Designing a minibinder against a Streptomyces SCP domain-containing protein

The target is an SCP domain-containing protein from Streptomyces.

Target sequence: MTSNDLLATAAQRHSADMASRDYFSHTSPDGTDPGDRITAAGYRWSTYGENIAKGQRTPADVMKSWMDSPGHRANILNCSFKEMGIGKQDSGGGPVWTQKFGAR

Starting binder sequence: MKAKEFVEKFLELAKKHPGLPKSEIAMALLELAMEEPSEEMPNGFLIINTILYRHYFETGSKEEEEGLKEFTKKMKEYAKRLEELEKKR

Every structure here is predicted, and every statement about binding is inferred from those predictions rather than measured.

The first design changes Ile47 to Val in the binder's third helix. This variant is predicted to bind about as well as the starting sequence. Isoleucine rests against Met84 and Ile86 on a strand of the target, while valine, one carbon smaller, reaches only Met84. The contact with Ile86 therefore seems dispensable from this position. The starting sequence remains the template, meaning the best design so far, on which the next mutation is made.

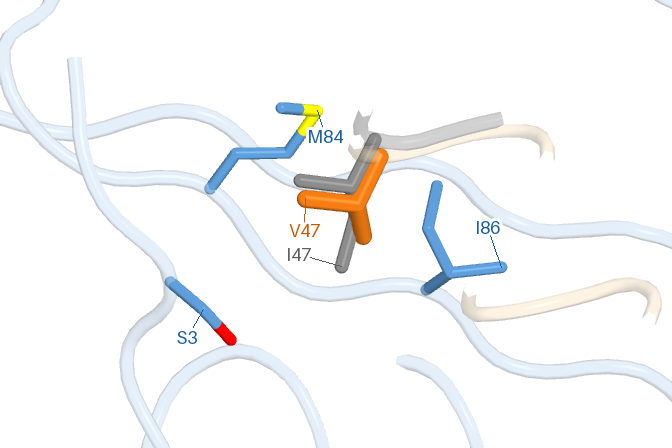
Binder Ile47 to Val, with the old side chain in gray, the new one in orange, and target Ser3, Met84 and Ile86 in blue. Here and below, any dashes link polar atoms that lie close in one sampled model; a bond that most other predictions lack is treated as absent in the text.

Changing binder Arg54 to Met, also in helix 3, sharply reduces predicted binding. The arginine lies against target Met1 and Ile76 and makes hydrogen bonds to the backbone of Ile76, Asn78 and Phe81. Methionine is long and flexible too, but its side chain cannot donate hydrogen bonds, which may explain the loss. The variant cannot be placed reliably on the target, so its contacts are unknown. The template keeps Arg54.

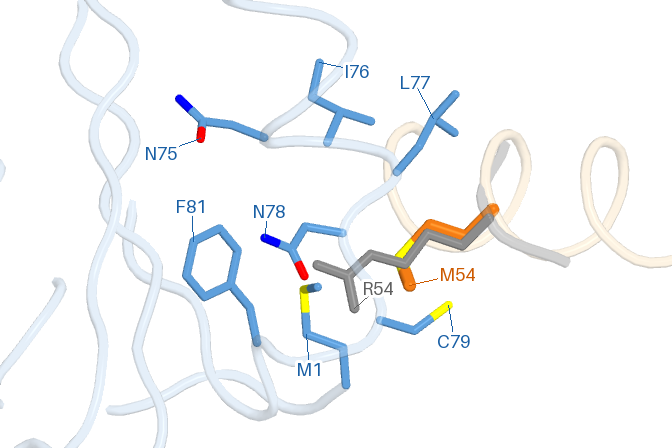
Binder Arg54 to Met, shown with target Met1, Ile76, Asn78 and Phe81.

With Met75 to Ser, in the binder's fourth helix, the predicted affinity roughly equals that of the template. Methionine sits against target Ala60, which the short serine only grazes, and binder Ala79 loses its contact with target Thr58. These contacts appear to contribute little in this template, and the mutation is not carried forward.

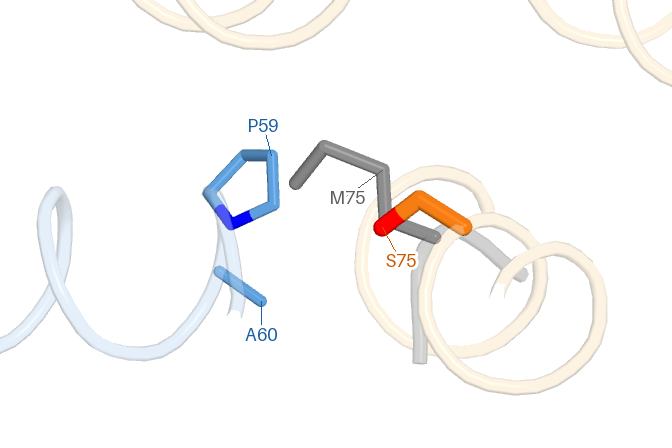
Binder Met75 to Ser, beside target Pro59 and Ala60.

For Thr50 to Leu in binder helix 3, the modelled interface is far worse than the template's. Threonine touches target Met1 and Met84 and forms a hydrogen bond with Gln99. Leucine is bulkier and has no hydroxyl, so crowding and the missing bond are both plausible causes. The prediction gives no dependable arrangement of the complex in which to check either idea. Thr50 stays.

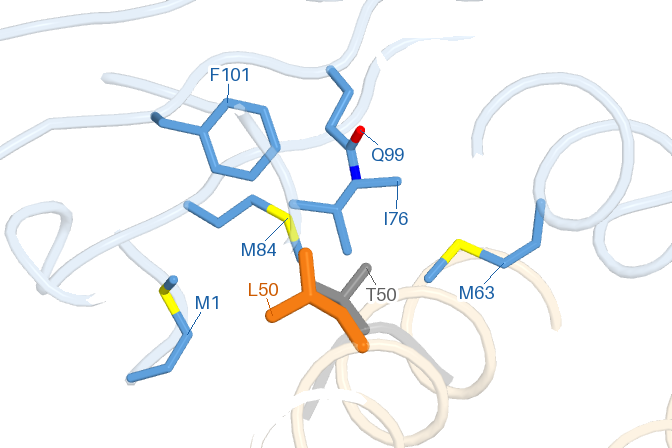
Binder Thr50 to Leu, shown with target Met1, Met84, Gln99 and Phe101.

Next comes binder Arg54 to Val, and the predicted verdict is a loss. Where arginine bonds to the target backbone, valine merely brushes target Ile76 and Leu77. The binder also shifts on the surface, and its Thr50 loses contact with target Met1. A short hydrocarbon has nothing to offer backbone carbonyls, which suggests that polar contacts here help hold the binder in place. The template is unchanged.

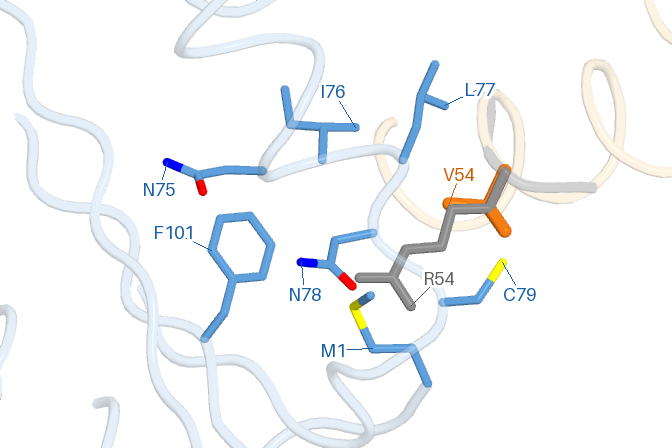
Binder Arg54 to Val, near target Met1, Ile76, Leu77 and Asn78.

The variant with Phe45 to Ile, in binder helix 3, is predicted to bind far better than the template. Both side chains lean on target Pro59, so the local contact does not explain the difference. New contacts appear elsewhere: binder Thr50 meets target Ile76, and binder Met75 meets target Pro59. One reading is that replacing the large ring with a compact branched group lets the helices settle more closely against the target. This design becomes the template.

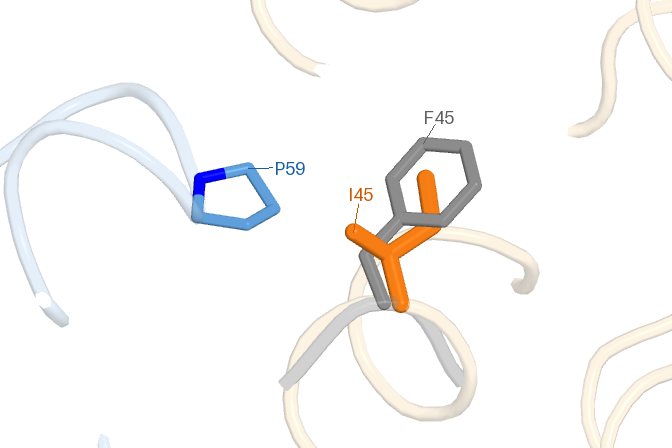
Binder Phe45 to Ile, beside target Pro59.

What Asn43 to Thr does, in the same binder helix, is boost predicted binding. In the template, asparagine touches target Ile86 and makes a hydrogen bond to its backbone. Threonine gives up that bond but lies against both Ile86 and Gly87. A close fit along this target strand may matter more than the bond, since a hydrogen bond at an interface often just replaces one made to water. Thr43 joins Ile45 in the template.

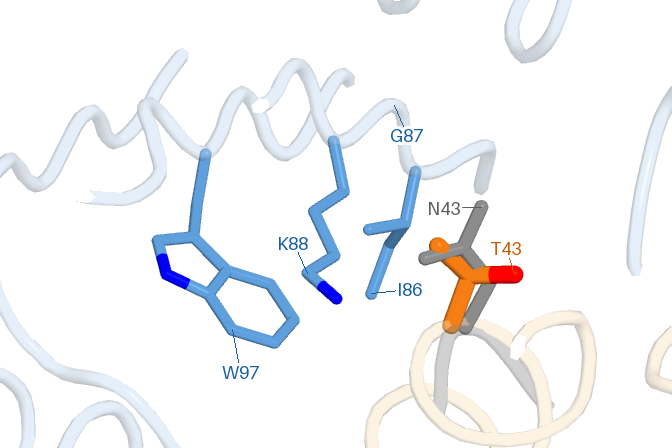
Binder Asn43 to Thr, shown with target Ile86, Gly87, Lys88 and Trp97.

The affinity expected from Leu11 to Glu, in the binder's first helix, exceeds that of the template. Leucine contacts only Thr2, in the loop that begins the target chain. Glutamate keeps that contact, extends to Ser3, and forms hydrogen bonds with both its backbone and its side chain. Binder Arg54 also gains a contact with target Leu77. A carboxylate probably suits this polar loop because it can accept bonds that leucine cannot. Glu11 is carried forward.

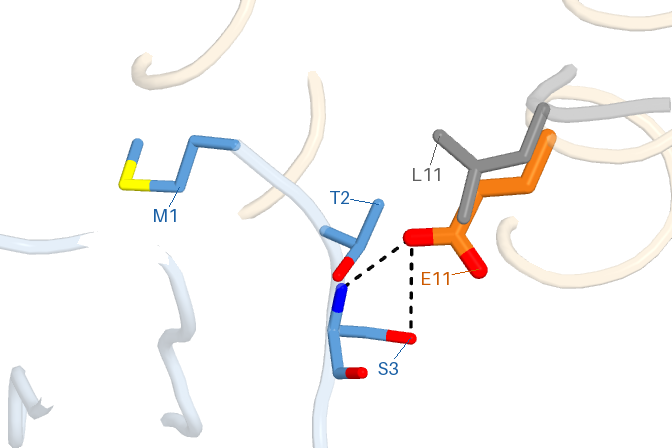
Binder Leu11 to Glu, next to target Met1, Thr2 and Ser3.

For binder Arg54 to Asn, the computed interface is about as good as the template's. Asparagine retains the contact with target Met1 and the hydrogen bond to the backbone of Ile76. It loses arginine's bonds to Asn78 and Phe81 and its contacts with Leu77 and Cys79, and binder Thr43 no longer meets target Gly87. Set beside methionine and valine, this suggests that bonding to the backbone matters more than length or charge, although those designs use an earlier template. Arg54 is retained.

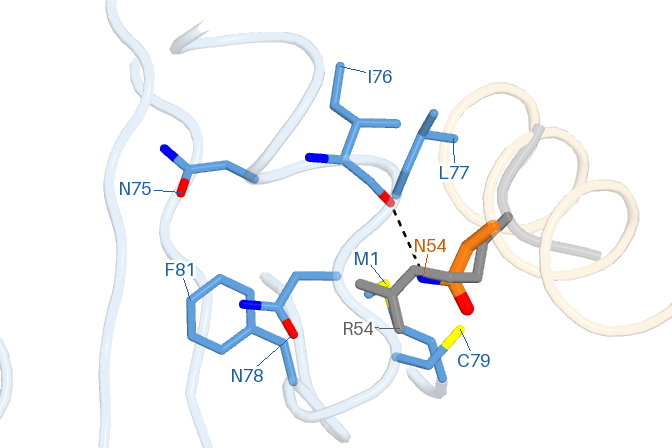
Binder Arg54 to Asn, shown with target Met1, Ile76, Leu77, Asn78, Cys79 and Phe81.

Now take binder Met75 to Asp. The predicted verdict is a loss. Aspartate touches target Pro59 and Ala60, as methionine does, and adds a hydrogen bond to the backbone of Ala60, while binder Glu11 fits less closely against target Ser3. The new bond may not repay the cost of drawing a charged group out of water and against two nonpolar residues. The mutation is dropped.

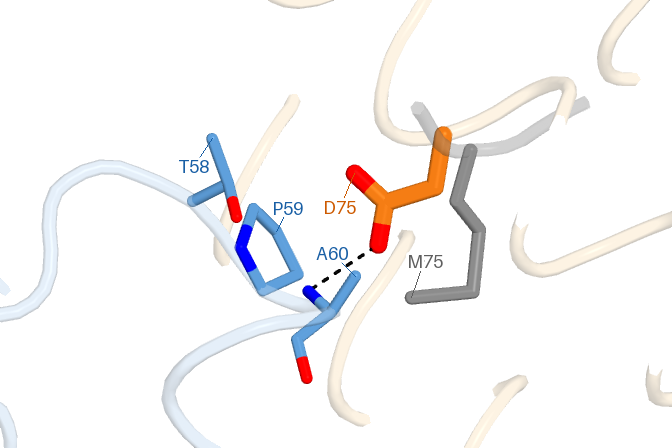
Binder Met75 to Asp, near target Thr58, Pro59 and Ala60.

With Met75 to Gly, the binder is predicted to hold the target less well. Glycine gives up target Ala60 and hardly reaches Pro59. Elsewhere, binder Ile51 meets target Met84, binder Thr72 meets target Ala60, and binder Lys76 forms a salt bridge with target Asp61, but packing is lost between binder Glu11 and target Ser3 and between binder Arg54 and target Leu77. The gains apparently do not cover the losses, and glycine also tends to destabilize helices. The template keeps Met75.

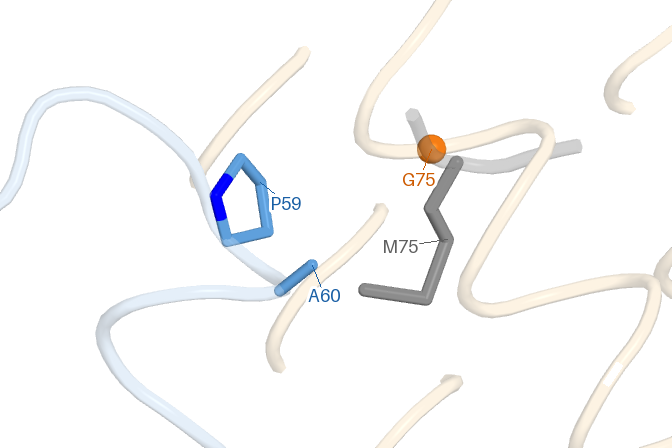
Binder Met75 to Gly, shown with target Pro59 and Ala60.

The effect of binder Ile45 to Met is to reduce predicted binding. Either residue contacts target Pro59. Farther along the helix, binder Phe57 gains target Arg73 and binder Thr50 loses target Phe101. Isoleucine is thus favored over both phenylalanine and methionine with the same partner, perhaps because its compact shape seats the helix better. Ile45 stays.

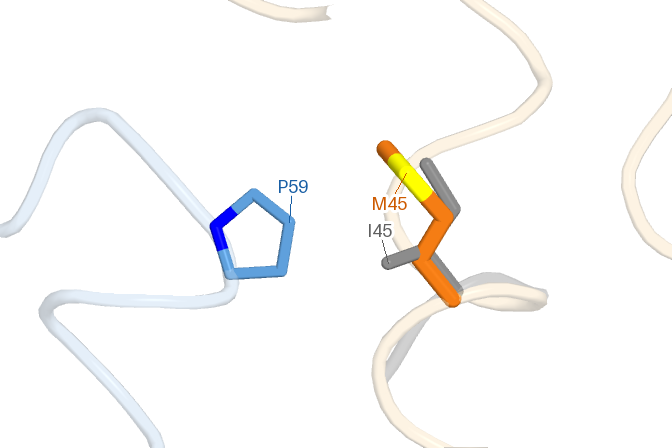
Binder Ile45 to Met, next to target Pro59.

The predicted affinity with Asn49 to Met, in binder helix 3, trails that of the template. Asparagine touches only target Met63, whereas methionine also covers Pro59 and Ala60. Binder Phe57 gains target Met67, and binder Met75 gains target Thr58. However, binder Glu11 loses its packing against target Ser3, and binder Arg54 loses target Leu77 and Cys79. Extra bulk here may disturb the fit at the target's loops, so more contact need not mean a better design. Asn49 remains.

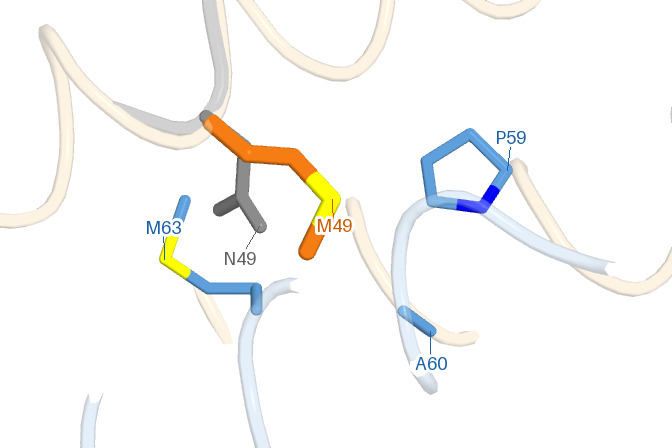
Binder Asn49 to Met, shown with target Pro59, Ala60 and Met63.

For Tyr53 to Trp, one turn along the same binder helix, the modelled interface is roughly equal to the template's. Both rings lie across Met63 and Met67 on a target helix, so the larger ring finds no new partner. Binder Glu11 loses its close fit against target Ser3, without an evident cost. The template keeps tyrosine.

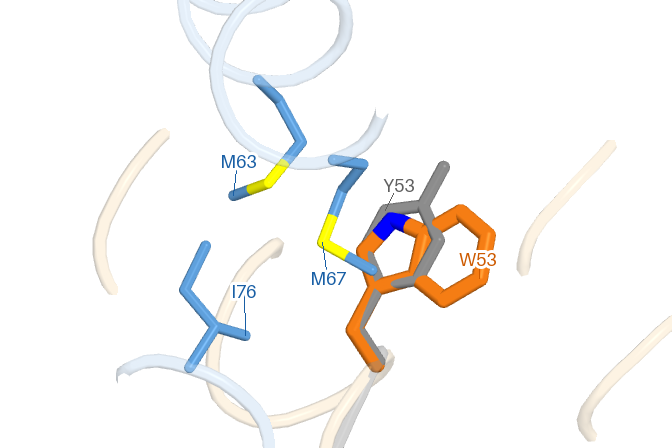
Binder Tyr53 to Trp, near target Met63, Met67 and Ile76.

Next is binder Tyr53 to Asn, and the predicted verdict is neutral. In place of the ring's contact with target Met63 and Met67, asparagine makes only glancing contact with those residues and Leu77. Since neither enlarging nor removing the ring matters much, this position seems to contribute less than its contacts would suggest. The template is unchanged.

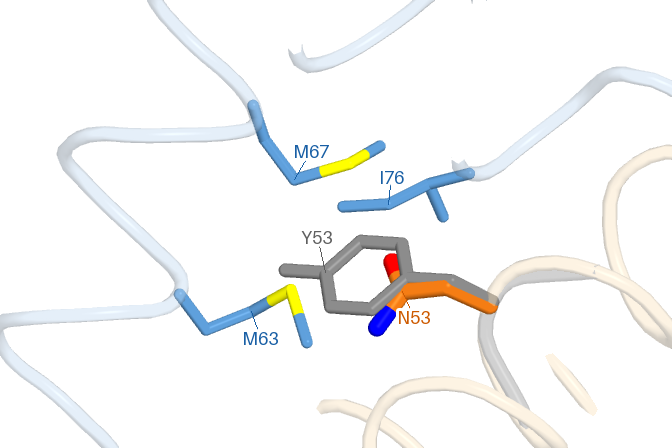
Binder Tyr53 to Asn, shown with target Met63, Met67 and Ile76.

The variant with Ala79 to Val, in binder helix 4, is predicted to bind worse. Both residues touch target Thr58, and the contacts offer no explanation. Valine is bulkier and less suited to a helix than alanine, either of which could contribute. Ala79 is kept.

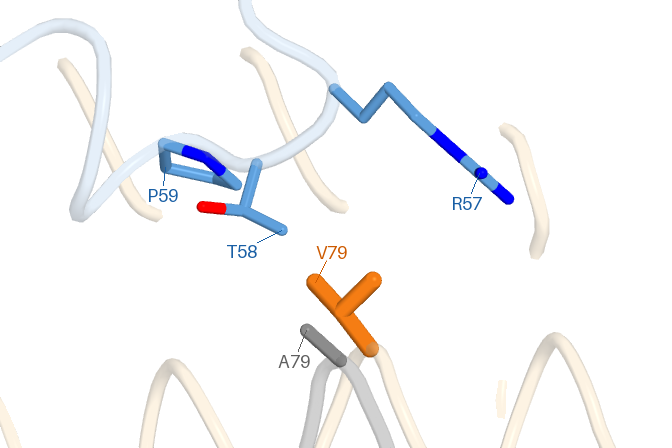
Binder Ala79 to Val, beside target Arg57, Thr58 and Pro59.

Changing binder Met75 to Glu lowers predicted binding. Glutamate preserves the contacts with target Pro59 and Ala60 and adds a hydrogen bond to the backbone of Ala60, just as aspartate does. Because glutamate is closer to methionine in length, the shared outcome points toward charge as the difficulty for both acids. The template retains methionine.

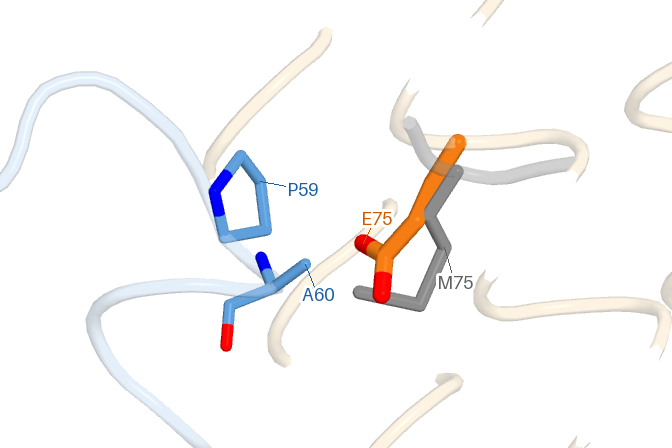
Binder Met75 to Glu, near target Pro59 and Ala60.

The affinity computed for binder Ile47 to Leu about matches that of the template. Leucine keeps isoleucine's contacts with target Met84 and Ile86 and also reaches Ser3. Together with the valine design, this suggests that the site accepts aliphatic side chains of several shapes. The mutation is not adopted.

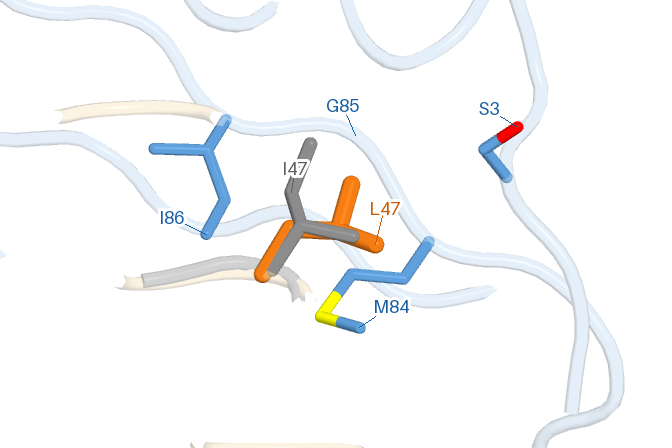
Binder Ile47 to Leu, shown with target Ser3, Met84, Gly85 and Ile86.

The best design overall combines Phe45 to Ile, Asn43 to Thr and Leu11 to Glu. It is predicted to bind far better than the starting sequence, and its interface is modelled with confidence.

Final binder sequence: MKAKEFVEKFEELAKKHPGLPKSEIAMALLELAMEEPSEEMPTGILIINTILYRHYFETGSKEEEEGLKEFTKKMKEYAKRLEELEKKR

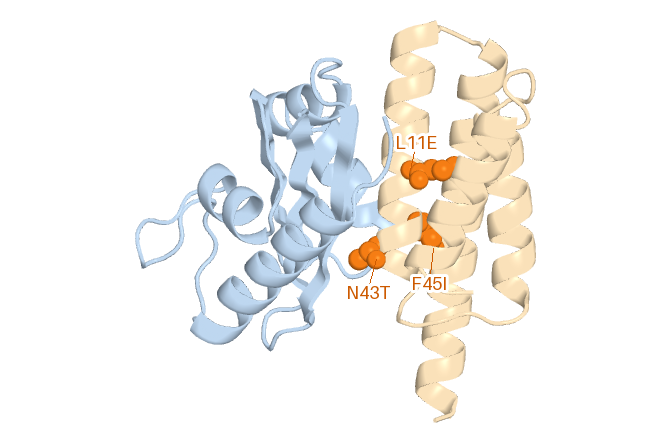
The whole final complex, with the target in pale blue, the binder in pale orange, and the mutated binder side chains Glu11, Thr43 and Ile45 as orange spheres.

Against this target, the predictions favor a binder that lays one helix across a largely nonpolar surface and makes hydrogen bonds to the loops around it. Binder Leu46 sits at the center, among target Pro59, Val62, Met63, Trp66, Ile86 and Trp97, although no mutation tests its importance. Around it, compact side chains are favored on the binder: Ile45 against target Pro59, Thr43 along target Ile86 to Lys88, Asn49 against target Met63, and Thr50 bonded to target Gln99.

At the loops, the predictions favor polar partners. Binder Glu11 bonds to target Ser3, and binder position 54 does best with a donor to the backbone of target Ile76, whether arginine or asparagine. On binder helix 4, Met75 and the small Ala79 suit the stretch from target Thr58 to Ala60, though serine at 75 is tolerated in the starting sequence. Binder positions 47 and 53 are more forgiving, with valine or leucine accepted at 47 and tryptophan or asparagine at 53.

The binder residues to avoid, according to the predictions, are methionine or valine at 54, leucine at 50, phenylalanine or methionine at 45, methionine at 49, valine at 79, and an acid or glycine at 75.